# Designing a minibinder against an Acinetobacter CdiI protein

How can a helical binder cover a β-sheet where greasy side chains lie beside charged ones, and also fit the loops at its edges? This is the problem posed by our target, a CdiI immunity protein domain-containing protein from Acinetobacter. All structures and binding outcomes here come from computation, not experiment.

Target: MSFYTELQVRYTDFDMIDLSTEKQKILEILTEDSIHEDVYSDLVEAFTNGHASLNVDPVYCLQLIEKITALFPNANFECRGLGEEYFYTWILCVENGQIIFSSKPWETENPFI

Starting minibinder: EESEDERERRIKKRVKKQIKEHIKWLLEKVKEEGLSDEELEDVKEQLKEIAEKFGKWFDDDFLDELFEIIEEYFAEN

The two are predicted to dock like this:
């Protein structure tokens, strides 16, 4: 189990999302999920510069980004995460604000949505 | 207007690309760790299991492609 996630974000177009437009809602999600508010700045770094390290477990990090995606109905990006163990890794693909693929090795569910 | 068949093909193509990039990203992390030969063999098997979990929703040719990316990396390093 890891309390740390290496997060990479790639955009499929030049229309990057600006997390600050939904900052209050993102902070509310962090609080609701018992994630430190300091993670907000790391999220901004990842979605701006493409990479950041977060003090969030990889499982909770994926859930967090899925919730954040709901705030951006036109977003297009792909992202991936990795904890301290290779098994705790995941891929998320978002198109027009919709999660079209969410896959992680610790679950057996169909990753296509 | 895109048909459902066209959408499925487009999405699968994008996802296949992202899975390949993901496997390569994991391999870069392995390279950074400086592992022993025994540790590398264990990690190689873990990466194949991860590749299978991501790739099993596609055809066998794609799964073979993912395994080849892993095998080629370990043969070169």
């Amino acid at each position: 189990m890891s309390f740390y996630t290496e997060l990479q974000v790639r955009y499929t177009d030049f229309d990057m999302i600006d997390l600050s437009t939904e900052k209050q809602k993102i902070l509310e999600i962090l609080t609701e999920d018992s994630i430190h508010e300091d993670v907000y700045s790391d999220l901004v770094e990842a979605f701006t510069n493409g990479h950041a390290s977060l003090n969030v477990d990889p499982v909770y990090c994926l859930q967090l980004i899925e919730k954040i995606t709901a705030l951006f109905p036109n977003a297009n990006f792909e992202c991936r995460g990795l904890g301290e163990e290779y098994f705790y890794t995941w891929i998320l693909c978002v198109e027009n604000g919709q999660i079209i693929f969410s896959s992680k090795p610790w679950e057996t569910e169909n990753p296509f949505i | 207007e895109e048909s459902e068949d066209e959408r499925e093909r487009r999405i699968k193509k994008r996802v296949k690309k992202q899975i390949k990039e993901h496997i390569k990203w994991l391999l870069e992390k392995v390279k950074e760790e400086g592992l022993s030969d025994e540790e590398l063999e264990d990690v190689k098997e873990q990466l194949k299991e991860i590749a299978e979990k991501f790739g099993k929703w596609f055809d066998d040719d794609f799964l073979d492609e993912l395994f080849e990316i892993i095998e080629e990396y370990f043969a070169e390093n």

Each design mutates the running best, initially the starting sequence, and is compared with it. Mutated residues belong to the binder, and the residues they touch belong to the target.

## 1. K12N + E21D + L26F

Lys12 touches Phe112, Glu21 grazes Arg80, and Leu26 rests on Leu82 and Thr89. What do these mutations do to predicted affinity?

They lower it sharply. Asp21 pairs with Arg10, but Asn12 nearly leaves Phe112, and Phe26 trades Thr89 for Tyr86. Binder Gln18 and His22 each lose a hydrogen bond to target Arg80, which may explain the drop.

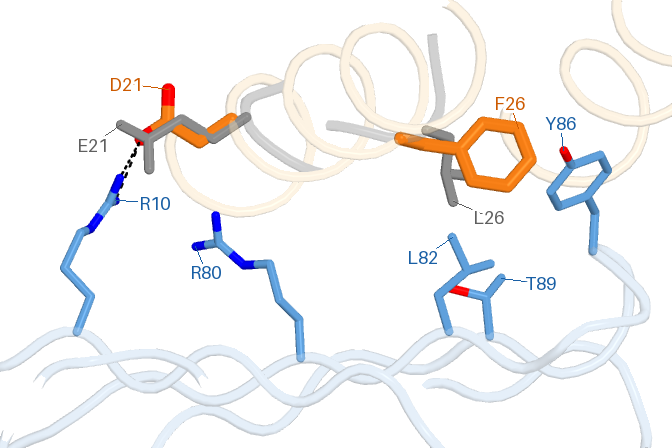
L26F and E21D near target Arg10, Arg80, Leu82, Tyr86 and Thr89, with old side chains gray, new ones orange and target residues blue. Dashes in these pictures mark polar contacts in a single prediction; the text follows the consensus of the predictions, so the two can differ.

## 2. R14W + Q18R + I50L

Arg14 forms salt bridges with Glu78 and Glu95, Gln18 hydrogen-bonds to Arg80, and Ile50 touches Tyr86, Thr89 and Pro105. Suppose all three change: is a poorer binder predicted?

Yes. Leu50 keeps its partners, but Trp14 gives up the salt bridges. Arg18 pairs with Glu78 yet sits near target Arg10 and Arg80, where like charges probably repel.

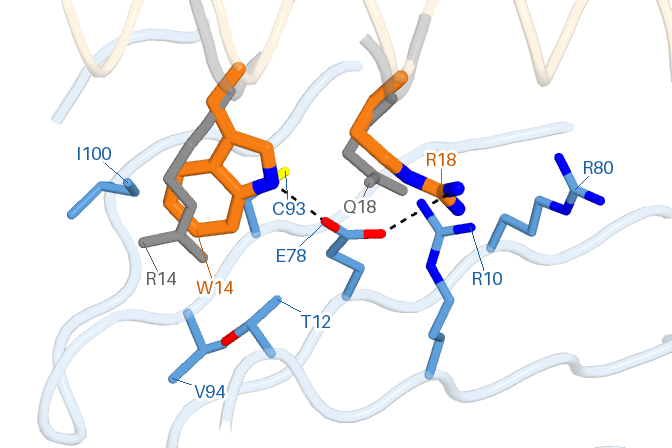
R14W and Q18R near target Arg10, Glu78, Arg80 and Ile100.

## 3. I50A

Ile50, in the second helix, lies against Tyr86, Thr89 and Pro105. Does alanine leave predicted binding better or worse?

Worse. Ala50 hardly reaches any of them, suggesting that this spot needs more hydrophobic bulk.

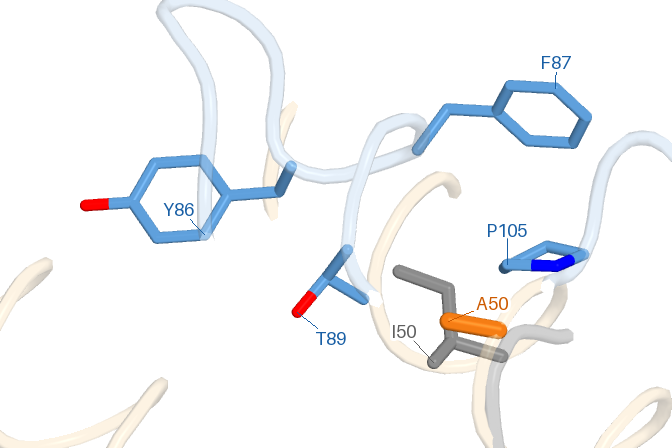
I50A near target Tyr86, Phe87, Thr89 and Pro105.

## 4. E21W

Glu21, in the first helix, only brushes Arg80. With tryptophan there, would the modelled grip loosen?

Yes. Trp21 lies against Arg10 and Arg80, but binder Gln18 and His22 lose their hydrogen bonds to Arg80. The large ring probably disturbs this polar cluster.

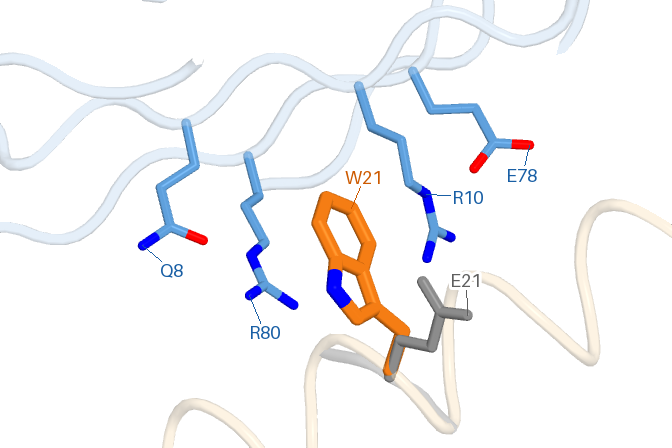
E21W near target Gln8, Arg10, Glu78 and Arg80.

## 5. L26T + K29N + V43W

Leu26 and Lys29 both touch Leu82, while Val43 meets Tyr86. What happens to computed affinity?

It falls steeply. Trp43 stays on Tyr86, Thr26 loses Thr89, and Asn29 makes no lasting contact. Shorter, polar side chains may cover Leu82 poorly, though no mutation is tested alone.

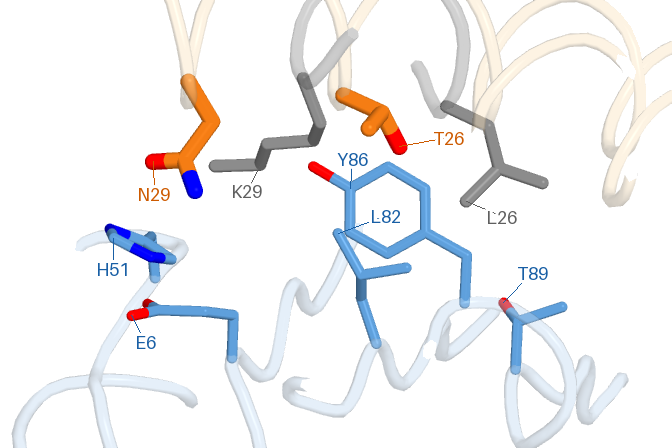
L26T and K29N near target Glu6, Leu82, Tyr86 and Thr89.

## 6. I19A

Ile19, in the first helix, sits against Ile91 on the sheet. Suppose it becomes alanine: is the binder expected to be poorer?

Yes. Ala19 scarcely reaches Ile91, and binder Phe54 loses target Thr89 and Pro105. Ile19 seems to support the hydrophobic packing around it.

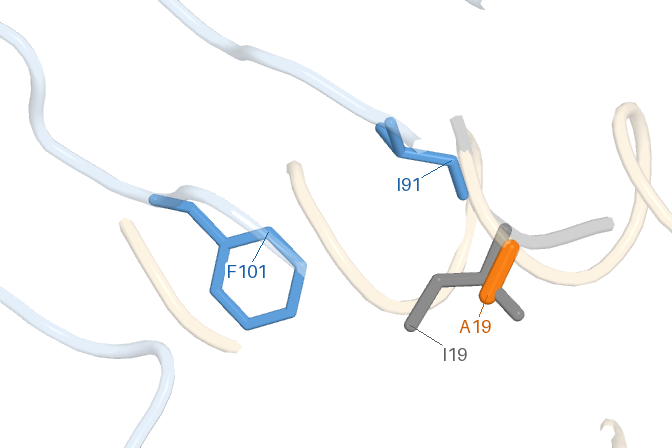
I19A near target Ile91 and Phe101.

## 7. R10I + K53I + F58L

Arg10 forms a salt bridge with Glu95, Lys53 touches Pro105, and Phe58 touches Phe112. Is binding predicted to get better or worse?

Worse. Ile53 and Leu58 keep those partners, while Ile10 has none. Binder Arg7 takes over Glu95, so the lost salt bridge is an incomplete explanation.

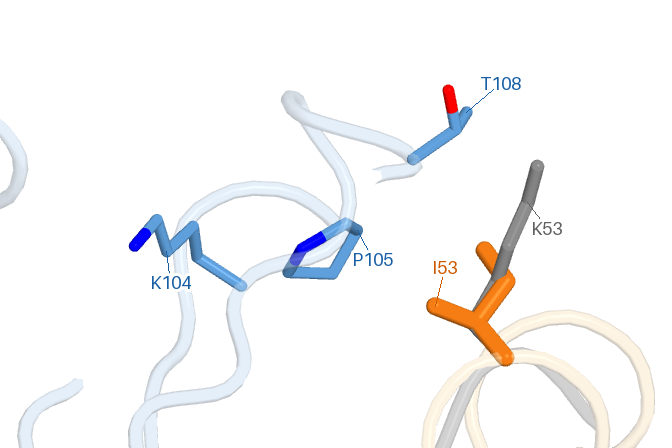
K53I near target Lys104, Pro105 and Thr108.

## 8. H22N + L26F + F54L

His22 hydrogen-bonds to Arg80 and Thr89, and Leu26 covers Leu82 and Thr89. Phe54 spans Thr89, Ile91 and Ser103 through Pro105. Would this variant lose grip in the model?

Yes, badly. Asn22 retains only Ile91, Phe26 shifts toward Glu85 and Tyr86, and Leu54 makes only glancing contact. All three leave Thr89, and their losses probably add up.

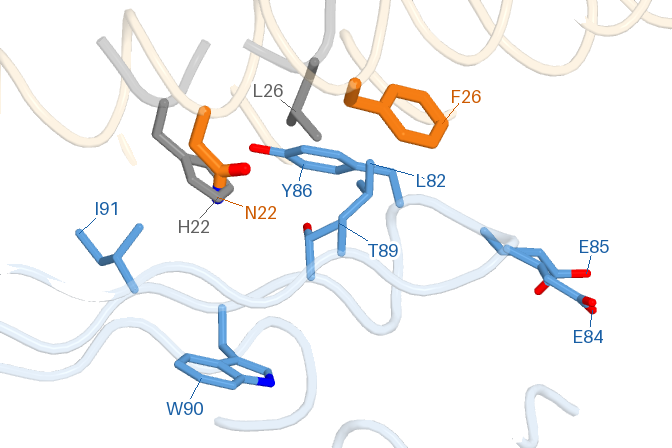
H22N and L26F near target Leu82, Glu85, Tyr86, Thr89 and Ile91.

## 9. L47I + K53R + F54S

Leu47 grazes Tyr86, Lys53 touches Pro105, and Phe54 reaches from Ile91 to Pro105. What do the mutations do to predicted affinity?

They lower it. Arg53 keeps Pro105, while Ile47 loses touch. Ser54 hydrogen-bonds to Ser103, probably too little to replace the ring's broad packing.

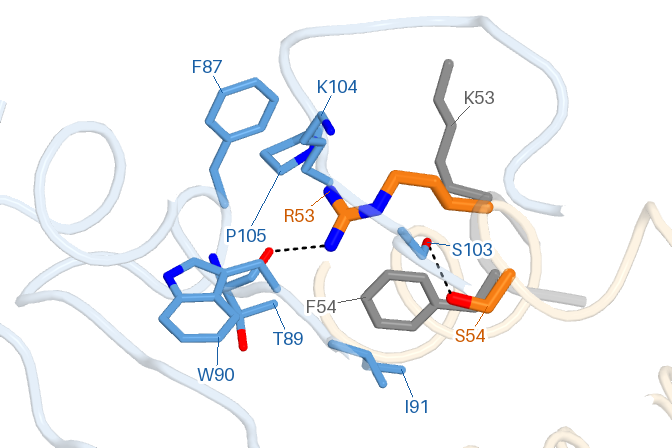
F54S and K53R near target Thr89, Ile91, Ser103 and Pro105.

## 10. F54M

Phe54, in the second helix, contacts Thr89, Ile91, Ser103, Lys104 and Pro105. Suppose it becomes methionine: is a poorer binder predicted?

No, a better one, which becomes the running best. Met54 keeps all these partners except Thr89, which binder His22 now lies against. A long, flexible side chain may fit here more comfortably than a rigid ring.

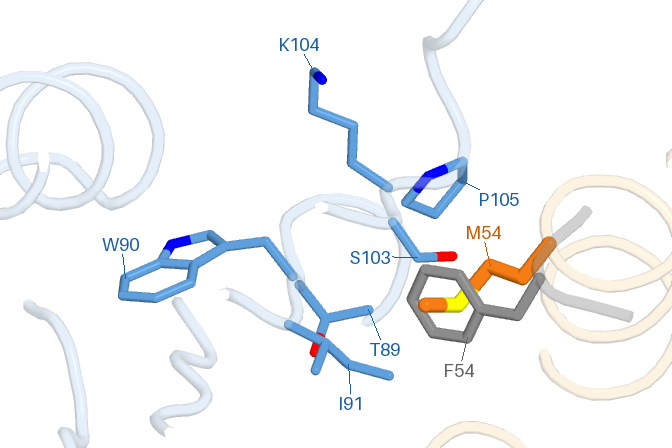
F54M near target Thr89, Ile91, Ser103, Lys104 and Pro105.

## 11. E33K + I50L + M54L

Glu33 hydrogen-bonds to Tyr86, Ile50 now touches Tyr86, Phe87 and Pro105, and Met54 stretches from Ile91 to Pro105. Is modelled binding better or worse after these mutations?

Worse. Lys33 loses the hydrogen bond, and Leu50 exchanges Tyr86 and Phe87 for Thr89. Leu54 again makes little contact, hinting that branched leucine lacks the reach.

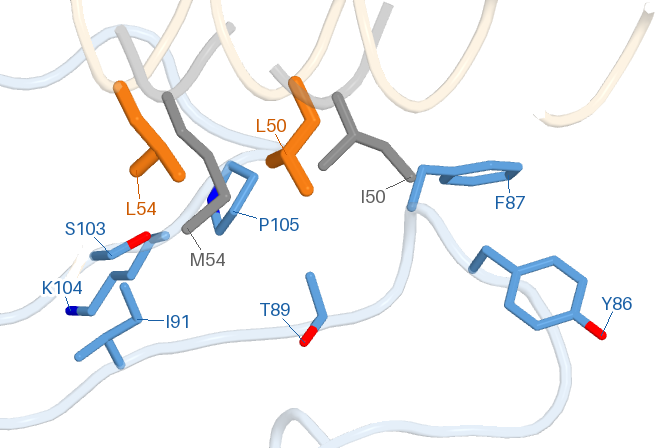
M54L and I50L near target Tyr86, Phe87, Ile91, Ser103 and Pro105.

## 12. E33D

Glu33 both touches and hydrogen-bonds to Tyr86. Would the shorter aspartate loosen the predicted grip?

No, it stays about the same. Asp33 keeps the hydrogen bond, so either acid seems adequate. The running best retains Glu33.

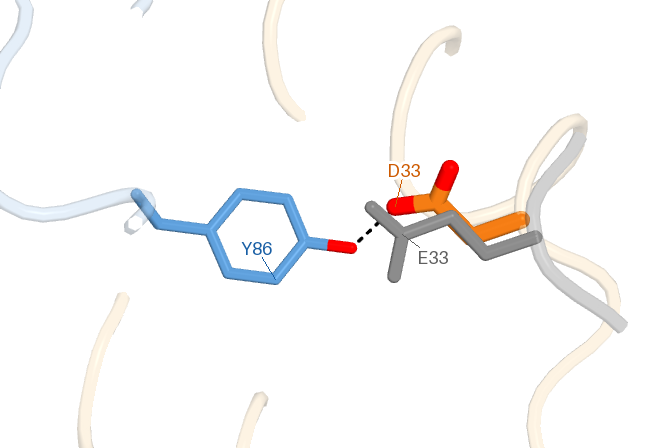
E33D beside target Tyr86.

## 13. V43A

Val43, in the second helix, rests against Tyr86. What does alanine do to computed affinity?

Nothing meaningful. Ala43 nearly loses Tyr86, but binder Gln46 and Leu47 now touch that ring and may compensate. Val43 stays.

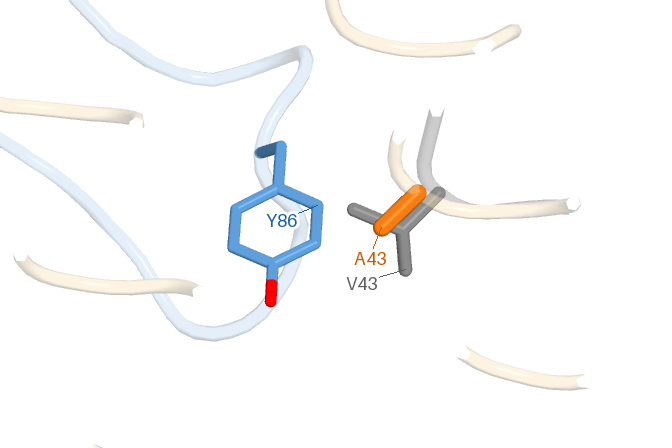
V43A beside target Tyr86.

## 14. E21D

In the running best, Glu21 forms salt bridges with Arg10 and Arg80. Suppose it is shortened: is the binder expected to be poorer?

No, about as good as before, and Glu21 stays. Asp21 loses both bridges, so they appear to add little, perhaps because water competes for the charges. This mutation is therefore unlikely to explain design 1 by itself.

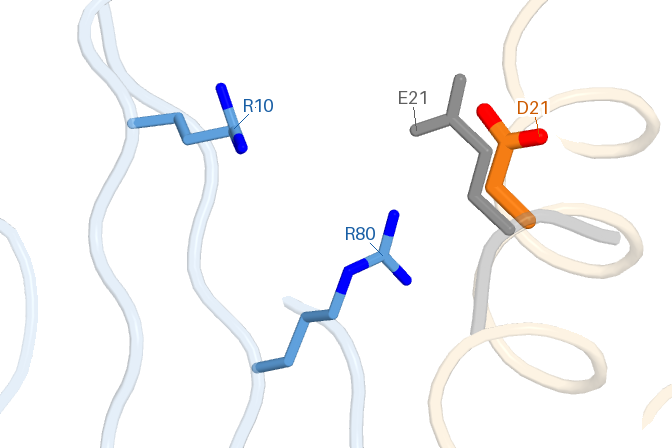
E21D near target Arg10 and Arg80.

## 15. V15G + K17R + Q18A

Val15 touches Phe101 and Phe112, and Lys17 has no stable partner. Gln18 now hydrogen-bonds to Glu78 and Arg80 and contacts Ile91, Cys93 and Phe101. Does the trio leave predicted binding better or worse?

Better, and this becomes the running best. Gly15 just brushes Phe101, Arg17 remains unpartnered, and Ala18 touches Ile91 and makes a backbone hydrogen bond with Arg80. Binder Ile19 regains target Ile91, and binder Phe58 reaches target Phe101. Smaller side chains may let the helix settle closer, but no single mutation can be credited.

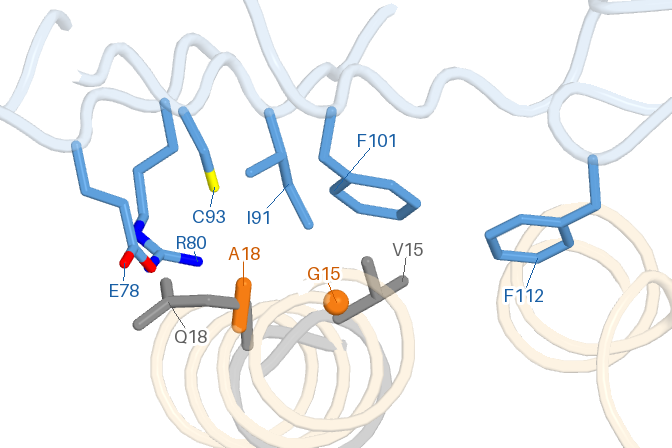
Q18A and V15G near target Glu78, Arg80, Ile91, Phe101 and Phe112.

## 16. R10V + I11L + Q46F

Arg10 pairs with Glu95, Ile11 touches Ile100, and Gln46 skims Tyr86. Would this variant lose grip in the model?

Yes. Leu11 keeps Ile100 and Phe46 settles against Tyr86, but Val10 loses the salt bridge. That may contribute, as may the loss of contact between binder Ile19 and target Ile91.

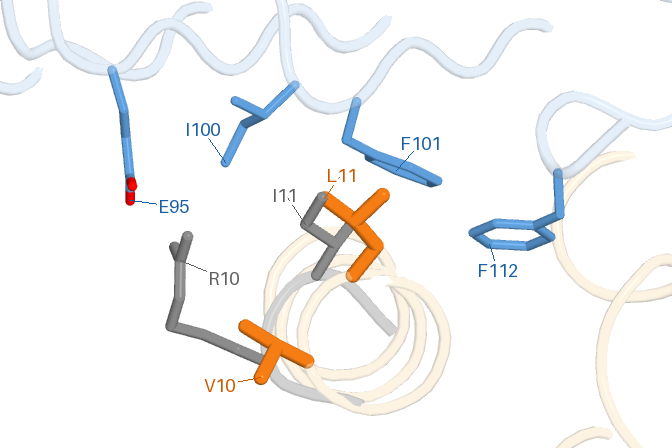
I11L and R10V near target Glu95, Ile100, Phe101 and Phe112.

## 17. I11V + E49R + K53L

Ile11 meets Ile100, Glu49 grazes Phe87, and Lys53 lies on Pro105. What do the mutations do to predicted affinity?

It holds steady, so they are not kept. Val11 adds Phe101 and Leu53 adds Phe87, while Arg49 has no regular partner. The extra contacts bring no evident net gain.

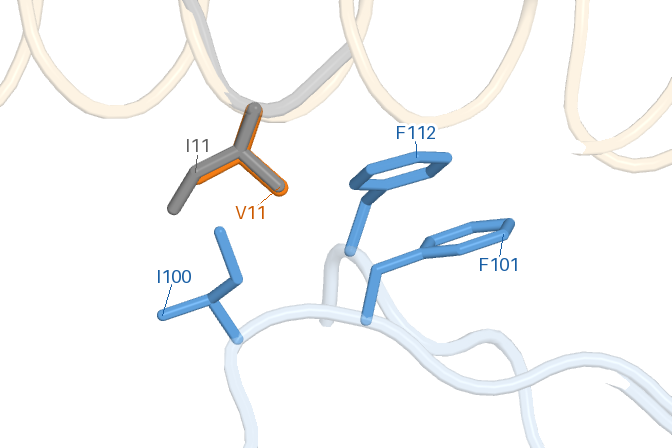
I11V near target Ile100, Phe101 and Phe112.

## What this target wants

The best overall is design 15, carrying V15G + K17R + Q18A + F54M. It is predicted to bind far better than the start, with a confidently modelled interface.

Final sequence: EESEDERERRIKKRGKRAIKEHIKWLLEKVKEEGLSDEELEDVKEQLKEIAEKMGKWFDDDFLDELFEIIEEYFAEN

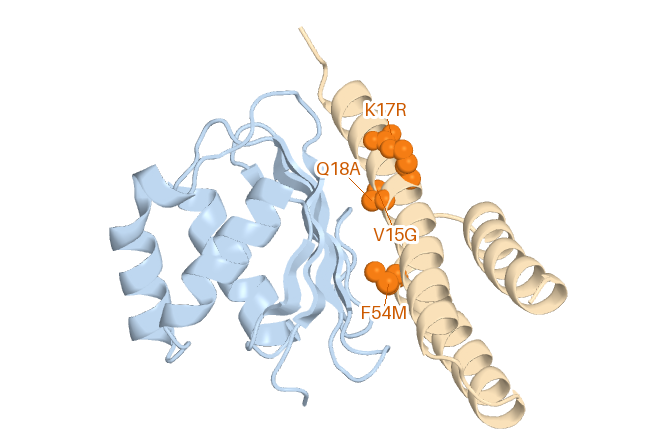
The final complex, with the target pale blue, the binder pale orange and side chains that differ from the start as orange spheres.

The predictions favor hydrophobic cover of the target's Ile91 and Pro105 region by binder Ile19, Ile50 and Met54. Alanine is disfavored at 19 and 50, and methionine beats phenylalanine at 54. Small residues at 15 and 18 are favored, though tested only together with Arg17.

The modelled interface also rests on binder His22 hydrogen-bonding to target Arg80 and Thr89, and on binder Leu26 and Lys29 covering target Leu82. Binder Arg10 and Arg14 pair with target Glu95. Designs replacing any of these fare worse, always alongside other mutations. Binder Trp25, against target Arg80 and Leu82, and Trp57, along the target's C-terminal loop, make broad contacts but remain untested.

Either acid suits binder positions 21 and 33, and 43 tolerates alanine. The predictions argue against tryptophan at 21 and, less directly, against arginine at 18, phenylalanine at 26, and leucine or serine at 54.